Mutations in an antibody Fv designed against a bacterial CARDB domain-containing protein

The target was a bacterial CARDB domain-containing protein, possibly a single domain of it: MKRALFTSLTVVLVAGLAWVRGCSGPRPQLLSARMRGPVAEATIRNTGWGEGAIQVDFRLRPRGGGAPLLRSEKATLRPRETARVEVRVDGARGDEQLDVELDYPPR

The starting Fv, numbered sequentially along each chain, was: VH: QITLKESGPTLVKPTQTLTLTCTFSGFSLEDSIIVDSWIRQPPGKALEWLASINNNDGKTNNPSLKSRLTVTKDTSKNQVVLTMTNMDPVDTATYYCARMDIDGGGELENVIWGQGTLVTVSS VL: DIQMTQSPSSLSTSVGDRVTITCRASQDISDDLAWYQQKPGKAPKLLIYAADSLQSGVASRFSGSGSGTDFTFTISSLQPEDVATYFCQQIYAYPFTFGQGTKLEIK

Backbone model:
């Protein structure tokens, strides 16, 4: 019976905790990613109905090989919000292969 | 099934603060994400979304009205409350509360509206 | 803000006729569009969600189609009880915006 909001305090608390665990966080989606000179740029969207901080991991692979450049950001997005996340990466030329990974919750 | 009832004053003077309460009765769908909203409709005009609050107390206000609006939820009373400051005759409208039920995939499954309450703002 | 342009603004037709109403969004809103019926003095009633999904308990003569920016609502055979104002709403991004409405009448 779904009466958690209208019944005893104990039932309300349990139902509220189940919602937080199951369905109420953001749903991160990567819309685009590109290098703009030494700046790595990602456009991300929260397709969900919960607010939260999204982990944004930038991985820049040099064209000539070598160790990737790694940077991380956190972006808090409201429900149904689109945002641009940028990070300046010292040493980046702008021709690197950019991979972006999104995760929730952040590490 | 769930029902919604708006309550509050029907006549407000310019500059006063409007407080409206939406009271929920009955039963929501199991496993739904809940988003409760306030929407208004001026006489003969389009509906305008005002504010929303989800079941984690996440809040979003219409940016055109943002400093005037406060939305809160009292789960112990099964109520969602809208406060709107500095009322003006142009704010005369029917005010509705509505509940959106969202599935686990983020898709809208249902919207249930209250019957609405006409709020007139005049001297 | 996403503008929703609805047409026609009014329509007068005969029982049994096919009715078509359109909504155009000022940007891509995927399928995040709902259609409502509102009779005078009453709350809106949800008919269609996700652009083309019929809400439970709604007559099968009502349908919706489209994605992106162009959306269509259809009544396959108009009935007397369908006299109402119809409008769309996008739920892609806050602020959620509504079409201006189409007042449907019977000749």
């Amino acid at each position: 019976m779904k009466r958690a909001l209208f019944t005893s305090l104990t039932v309300v608390l349990v139902a509220g905790l189940a919602w937080v665990r199951g369905c109420s966080g953001p749903r991160p989606q990567l819309l685009s990613a590109r290098m703009r000179g030494p700046v790595a740029e990602a456009t991300i969207r929260n397709t969900g109905w919960g607010e939260g901080a999204i982990q944004v991991d930038f991985r820049l692979r040099p064209r000539g090989g070598g160790a990737p450049l790694l940077r991380s950001e956190k972006a808090t997005l409201r429900p149904r919000e689109t945002a641009r996340v940028e990070v300046r990466v010292d040493g980046a030329r702008g021709d690197e292969q950019l991979d972006v990974e999104l995760d929730y919750p952040p590490r | 099934q769930i029902t919604l009832k708006e309550s509050g004053p029907t006549l407000v003077k310019p500059t006063q603060t409007l407080t409206l309460t939406c009271t929920f009765s009955g039963f929501s769908l199991e496993d739904s994400i809940i988003v409760d909203s306030w929407i208004r409709q001026p006489p003969g005009k389009a509906l305008e979304w005002l504010a929303s609050i989800n079941n984690n107390d996440g809040k979003t206000n219409n940016p055109s009205l943002k400093s005037r609006l406060t939305v809160t939820k009292d789960t112990s009373k099964n109520q969602v409350v809208l406060t709107m400051t500095n009322m003006d005759p142009v704010d005369t409208a029917t005010y509705y509360c509505a509940r959106m039920d969202i599935d686990g995939g983020g898709e809208l499954e249902n919207v249930i509206w209250g019957q609405g309450t006409l709020v007139t703002v005049s001297s | 803000d996403i503008q929703m342009t609805q047409s026609p603004s009014s329509l007068s037709t005969s029982v049994g006729d096919r009715v078509t109403i359109t909504c155009r969004a000022s940007q891509d809103i995927s399928d995040d569009l709902a259609w409502y019926q509102q009779k005078p003095g009453k709350a809106p009633k949800l008919l269609i969600y996700a652009a083309d999904s019929l809400q439970s308990g709604v007559a099968s003569r009502f349908s919706g189609s489209g994605s992106g920016t162009d959306f269509t609502f259809t009544i396959s055979s108009l009935q007397p009880e369908d006299v109402a104002t119809y409008f769309c709403q996008q739920i892609y991004a806050y602020p959620f915006t509504f079409g201006q409405g189409t007042k449907l009448e019977i000749k």

All structures and binding effects were computed rather than measured, and may be mistaken.

1. The first variant combined heavy-chain F27->W with light-chain D32->R. In the starting design, the initial baseline, F27 had no stable target contact and D32 formed a salt bridge with target R80. The pair was predicted to impair binding severely, and no reliable pose emerged. Repulsion between arginines was a plausible cause, although the mutations were not separated.

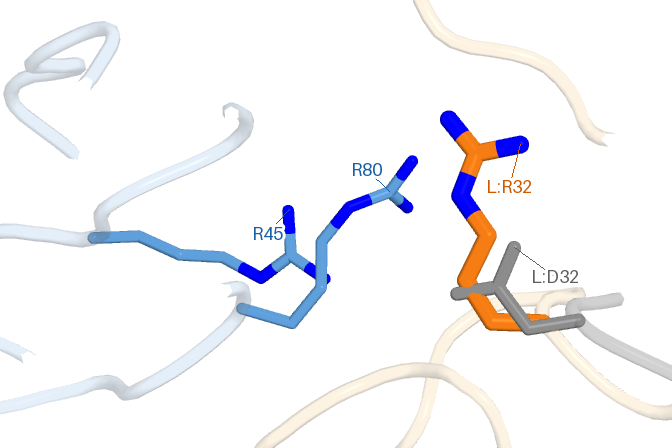
Light-chain D32->R, with the old side chain in gray, the new one in orange, and target R45 and R80 in blue. Dashes in these pictures mark polar contacts in a single prediction; the discussion ignores those that don't recur across predictions.

2. Heavy-chain F27->L was paired with light-chain Y92->F in CDR-L3, where the tyrosine lay against target R45 and made a backbone hydrogen bond to it. Adopting both produced essentially no change in predicted binding, and the baseline stayed. The pose shifted, but F92 kept both interactions, suggesting that the hydroxyl was dispensable.

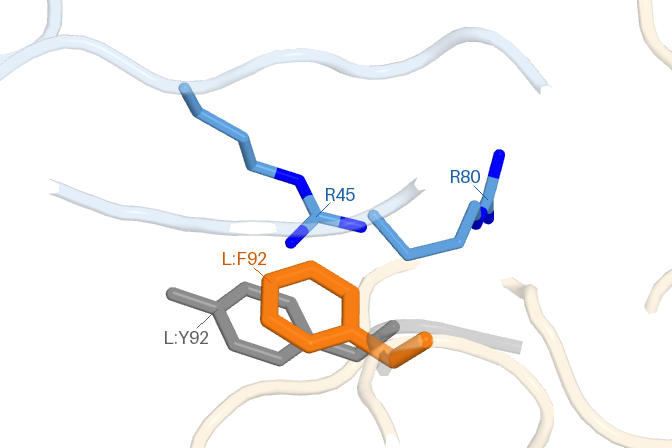
Light-chain Y92->F with target R45 and R80.

3. In CDR-H1, heavy-chain E30->P replaced a residue with no persistent target contact. It left modelled binding about as it was and was not kept. The pose moved, but proline likewise stayed clear of the target.

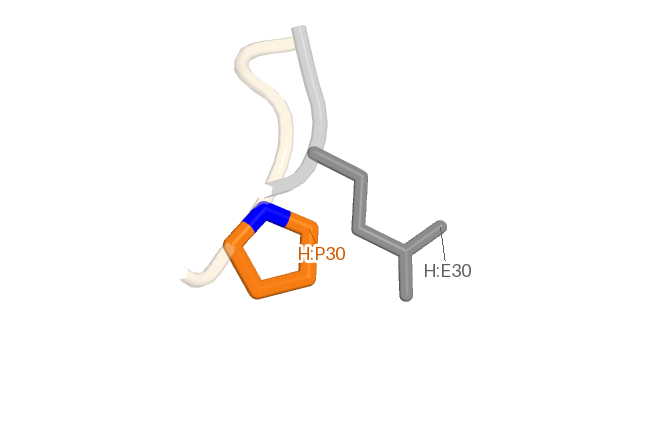
Heavy-chain E30->P, with the old binder laid onto the new pose and no target residue close enough to draw.

4. Light-chain F96->W enlarged a CDR-L3 residue that rested against target W49. The mutation impaired predicted binding severely. The complex could not be placed reliably, perhaps because the larger ring did not fit beside W49.

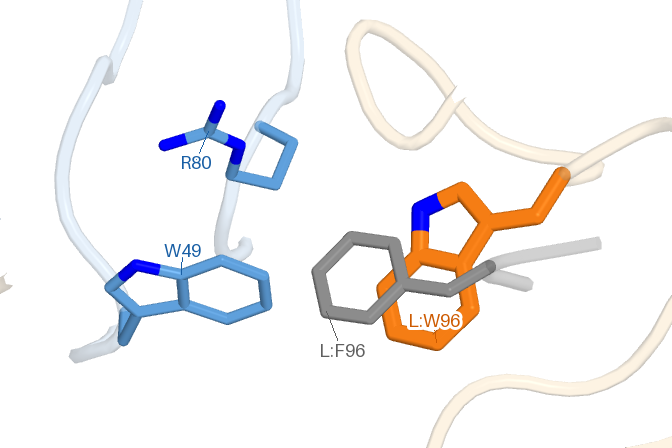
Light-chain F96->W with target W49 and R80.

5. Heavy-chain F27->M, V35->G and G106->K came together. F27 lay outside the interface, V35 packed against target W49, and the G106 backbone hydrogen-bonded to that tryptophan. The result was a large loss of computed binding, with no dependable pose. Removing valine's packing or crowding the CDR-H3 glycine position could each have disturbed the site for W49.

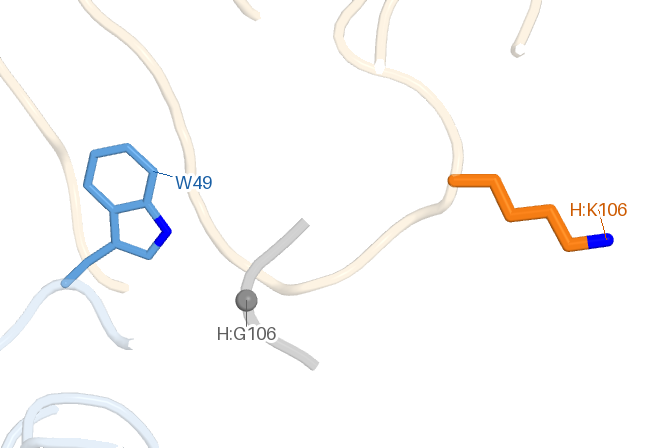
Heavy-chain G106->K with target W49, the variant laid onto the earlier pose.

6. Heavy-chain L29->D and G105->D accompanied light-chain F96->W. L29 and G105 grazed target K2 and R27, respectively, while F96 packed against target W49. The combination greatly weakened predicted binding and gave no reliable pose. Because F96->W had done the same alone, little could be inferred about the aspartates.

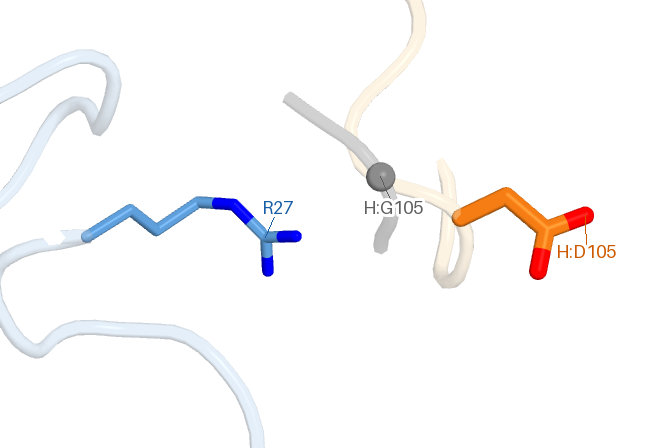
Heavy-chain G105->D with target R27, the variant laid onto the earlier pose.

7. Light-chain F96->P replaced the same ring beside target W49. It was predicted to impair binding severely, and the pose was again unresolved. Proline may have offered too little reach toward W49 or distorted the CDR-L3 backbone.

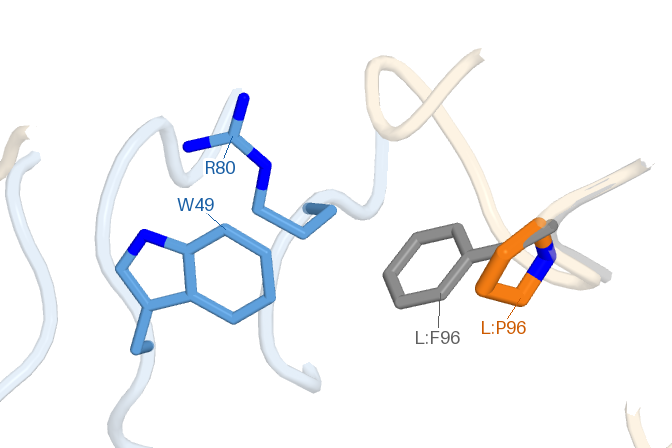
Light-chain F96->P with target W49 and R80, the variant laid onto the earlier pose.

8. Heavy-chain N56->K and V111->I were combined with light-chain I91->L. N56 brushed target S24, V111 had no stable contact, and I91 packed against target W49 while its backbone bonded to target R80. Taking on all three improved predicted binding, and this variant became the baseline. K56 still only brushed S24, I111 made no contact, and L91 kept only the backbone bond. Heavy-chain V35 and G106 also lost their interactions with W49, so the contacts did not explain the gain.

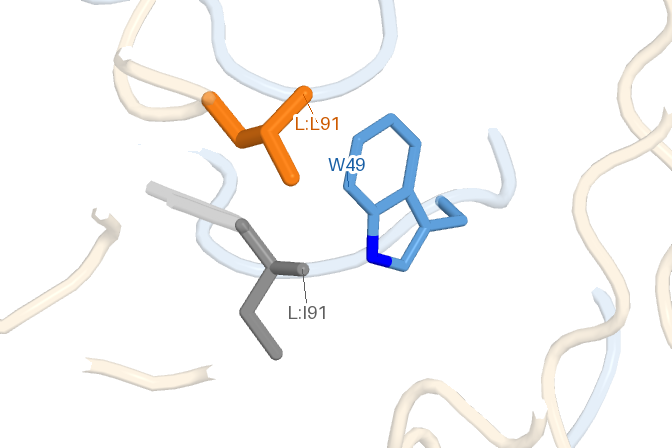
Light-chain I91->L with target W49.

9. Heavy-chain T60->E changed a CDR-H2 residue that lightly touched target R78, and light-chain Y49->N changed a framework residue outside the interface. The pair strengthened modelled binding and was carried forward. E60 formed a salt bridge with R78, whereas N49 made no steady contact. The new charge pair was the likelier cause, although it was not tested alone.

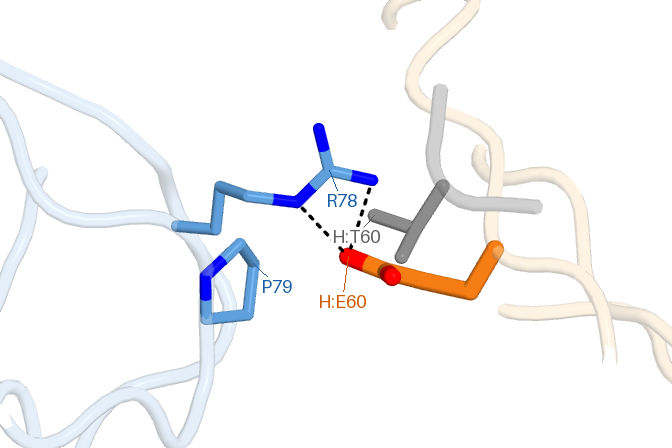
Heavy-chain T60->E with target R78 and P79.

10. Heavy-chain G104->I and light-chain A93->D altered residues in marginal contact with target C23 and R80, respectively. Together they impaired predicted binding. I104 packed against target W19, while D93 only grazed R80 and formed no salt bridge. Losing glycine's flexibility in CDR-H3 may have cost more than the packing returned, but either mutation could have been responsible.

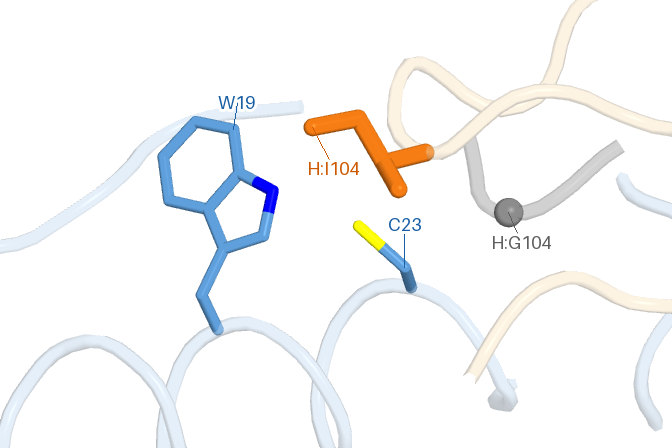
Heavy-chain G104->I with target W19 and C23.

11. Light-chain D32->E and Y94->V came next. In this baseline, D32 bridged target R45 and R80, and Y94 lightly touched target W49, P79 and R80. Their replacement brought a large loss of predicted binding. In a shifted pose, E32 bridged only R80 and V94 lost contact. Heavy-chain I33 left W49, although heavy-chain V35, N54 and K56 gained contacts. The longer acid may have fitted the arginine pair poorly, and valine may have lacked tyrosine's reach.

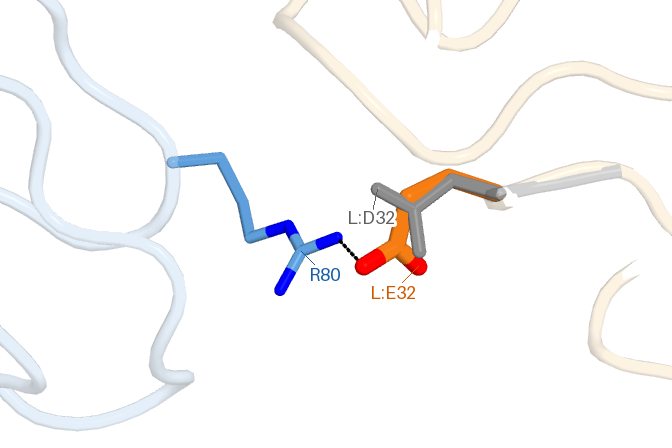
Light-chain D32->E with target R80, the old binder laid onto the new pose.

12. In CDR-H1, heavy-chain I33->H replaced a residue lying against target S24 and W49. It left computed binding about the same and was not retained. H33 packed against target C23 instead, while heavy-chain V35, N54 and G106 gained interactions with W49 that may have compensated.

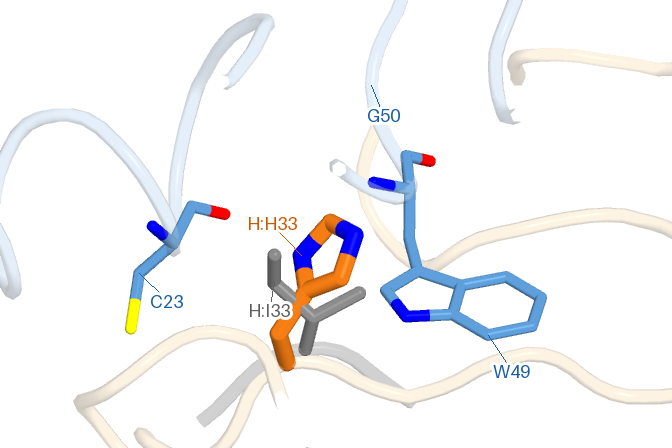
Heavy-chain I33->H with target C23, W49 and G50, the old binder laid onto the new pose.

13. Light-chain L91->I restored the starting residue where the backbone bonded to target R80. The reversion barely moved predicted binding, and leucine stayed. The bond persisted, as expected of a backbone interaction, and light-chain Y94 gained packing against R80. This suggested that the gain in variant 8 had not come from I91->L alone.

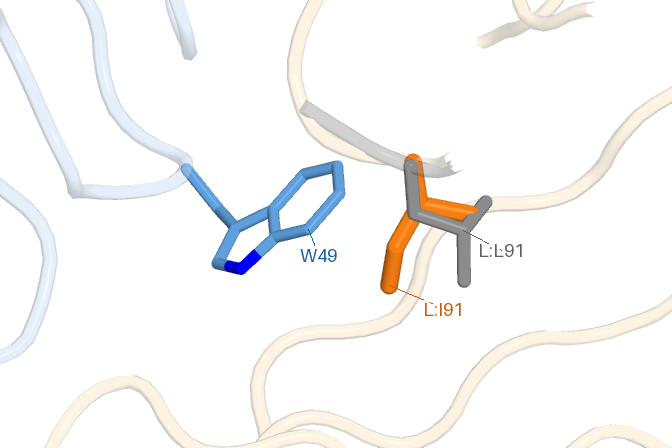
Light-chain L91->I with target W49, the old binder laid onto the new pose.

14. Heavy-chain I102->Y placed an aromatic ring at a CDR-H3 position that packed against target W49. The result was a large loss of modelled binding. Y102 still met W49, and heavy-chain V35 and N54 and light-chain Y94 gained contacts with it. However, heavy-chain M100 lost W49 and heavy-chain I33 lost target S24. The bulkier ring probably rearranged a site better suited to isoleucine.

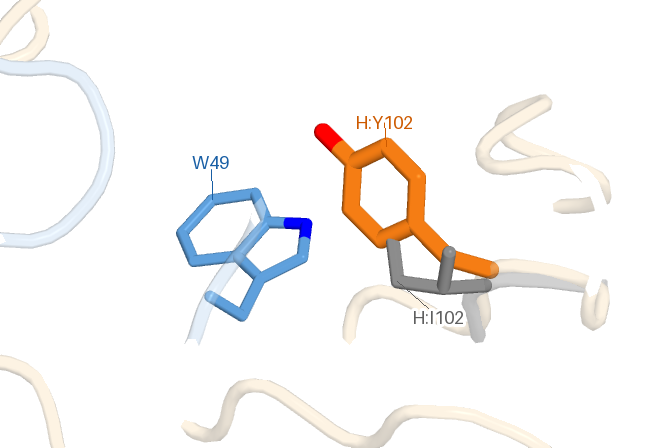
Heavy-chain I102->Y with target W49, the old binder laid onto the new pose.

15. In CDR-L3, light-chain F96->L replaced a ring that now packed against target W49 and R80. It strengthened predicted binding and entered the baseline. L96 only grazed W49, but heavy-chain V35 and light-chain L91 packed against it and heavy-chain N54 bonded to its backbone, while heavy-chain I33 lost target S24. Leucine may have let W49 settle among these neighbours, without tryptophan's bulk or proline's backbone constraint.

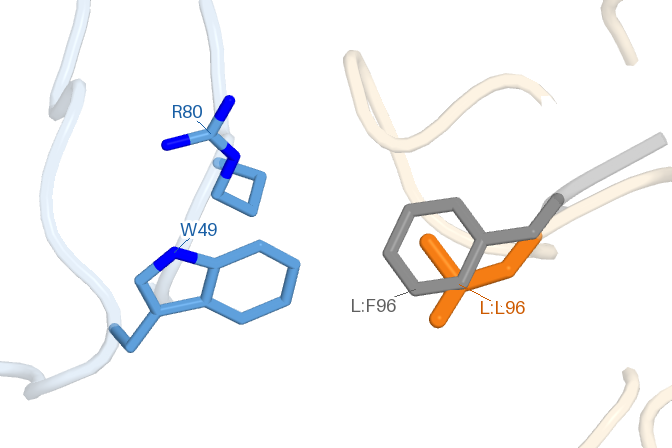
Light-chain F96->L with target W49 and R80.

16. Heavy-chain G104->V was paired with light-chain Y94->R. G104 now brushed target R27, and Y94 rested against target W49 and R80. The pair was predicted to impair binding severely. V104 reached target W19, and R94 lay against the like-charged target R78. Heavy-chain E60 lost its salt bridge to R78, and heavy-chain N54 lost its bond to W49. Repulsion and lost aromatic packing were likely contributors, though V104 could not be excluded.

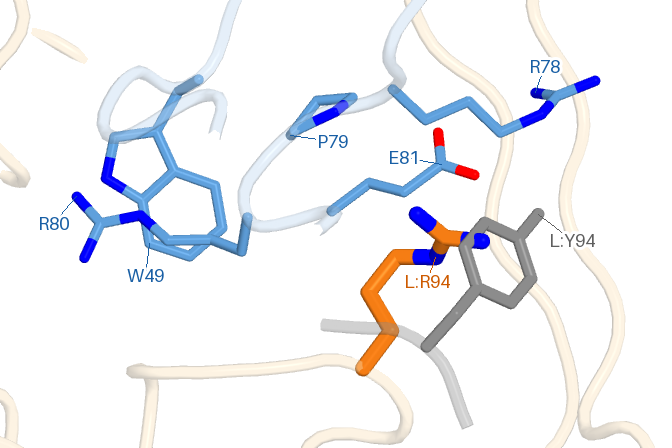
Light-chain Y94->R with target W49, R78, P79, R80 and E81.

17. Light-chain Y92->D replaced the residue that packed against target R45 and bonded to it through the backbone. The change brought a loss of computed binding, even though D92 formed a salt bridge with R45 and backbone bonds to both R45 and target R80. Given the tolerance of phenylalanine in variant 2, an aromatic face against R45 appeared more useful than another charge pair.

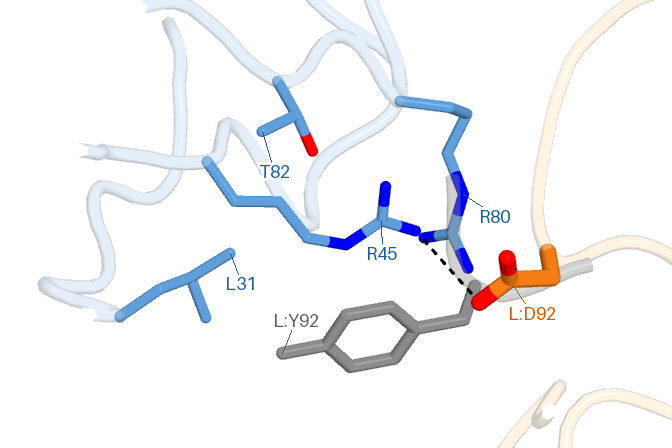
Light-chain Y92->D with target L31, R45, R80 and T82.

18. Within CDR-L3, light-chain L91->I, P95->L and L96->F were combined. L91 packed against target W49 and bonded to target R80, P95 had no stable contact, and L96 grazed W49. The set greatly weakened predicted binding. The pose shifted: F96 packed against W49, I91 kept only its backbone bond, heavy-chain V35 lost W49, and heavy-chain G105 lost its backbone bond to target R27. Since L91->I alone had been neutral, the returning phenylalanine and the loss of a loop-shaping proline were the likelier causes.

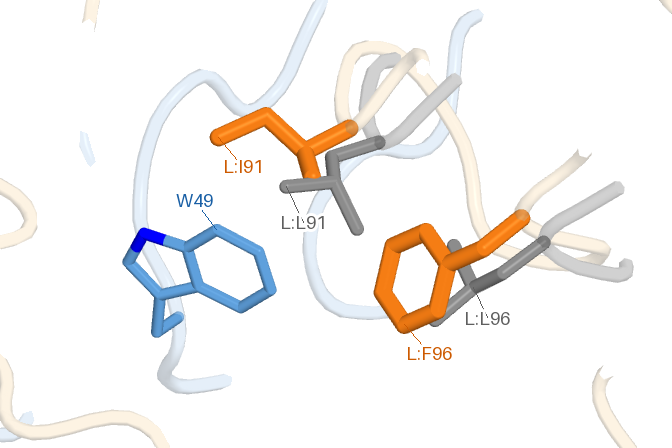
Light-chain L91->I and L96->F with target W49.

Variant 15 was the best design overall, carrying heavy-chain N56->K, T60->E and V111->I and light-chain Y49->N, I91->L and F96->L. It was predicted to bind far better than the starting design, with a confidently modelled interface. Its sequence was: VH: QITLKESGPTLVKPTQTLTLTCTFSGFSLEDSIIVDSWIRQPPGKALEWLASINNKDGKENNPSLKSRLTVTKDTSKNQVVLTMTNMDPVDTATYYCARMDIDGGGELENIIWGQGTLVTVSS VL: DIQMTQSPSSLSTSVGDRVTITCRASQDISDDLAWYQQKPGKAPKLLINAADSLQSGVASRFSGSGSGTDFTFTISSLQPEDVATYFCQQLYAYPLTFGQGTKLEIK

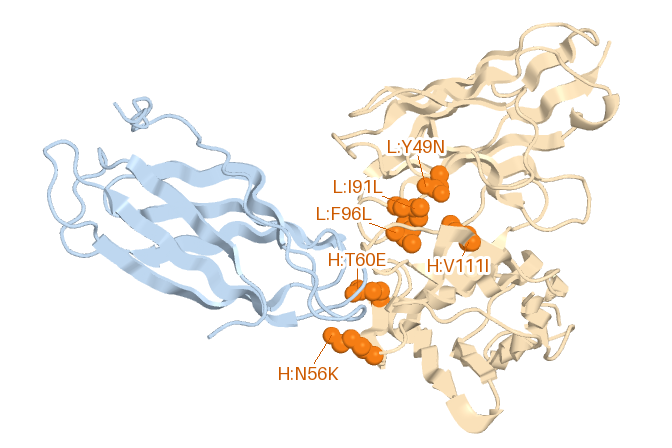
The final complex, with the target in pale blue, the binder in pale orange and the side chains that differ from the start as orange spheres.

The predictions favored a hydrophobic but uncrowded site for target W49, lined by heavy-chain I33, V35, M100 and I102 and light-chain L91 and Y94. Medium-sized aliphatic side chains did best at two positions: leucine surpassed phenylalanine at light-chain 96, and isoleucine far surpassed tyrosine at heavy-chain 102. Heavy-chain 33 tolerated histidine and light-chain 91 tolerated isoleucine. In the final model, polar heavy-chain N54 and K56 added hydrogen bonds to the target loop spanning W49 to E51.

Around that site, the predictions favored specific partners for the target's arginines: a short acid at light-chain 32 for R45 and R80, glutamate at heavy-chain 60 for R78, and aromatic rings at light-chain 92 and 94 for R45 and R80, respectively. The evidence for the acids and for Y94 came from combined mutations. Single mutations argued against tryptophan or proline at light-chain 96, tyrosine at heavy-chain 102 and aspartate at light-chain 92. Less conclusively, the predictions disfavored positive charge at light-chain 32 or 94, branched side chains in place of heavy-chain G104, and replacement of light-chain P95.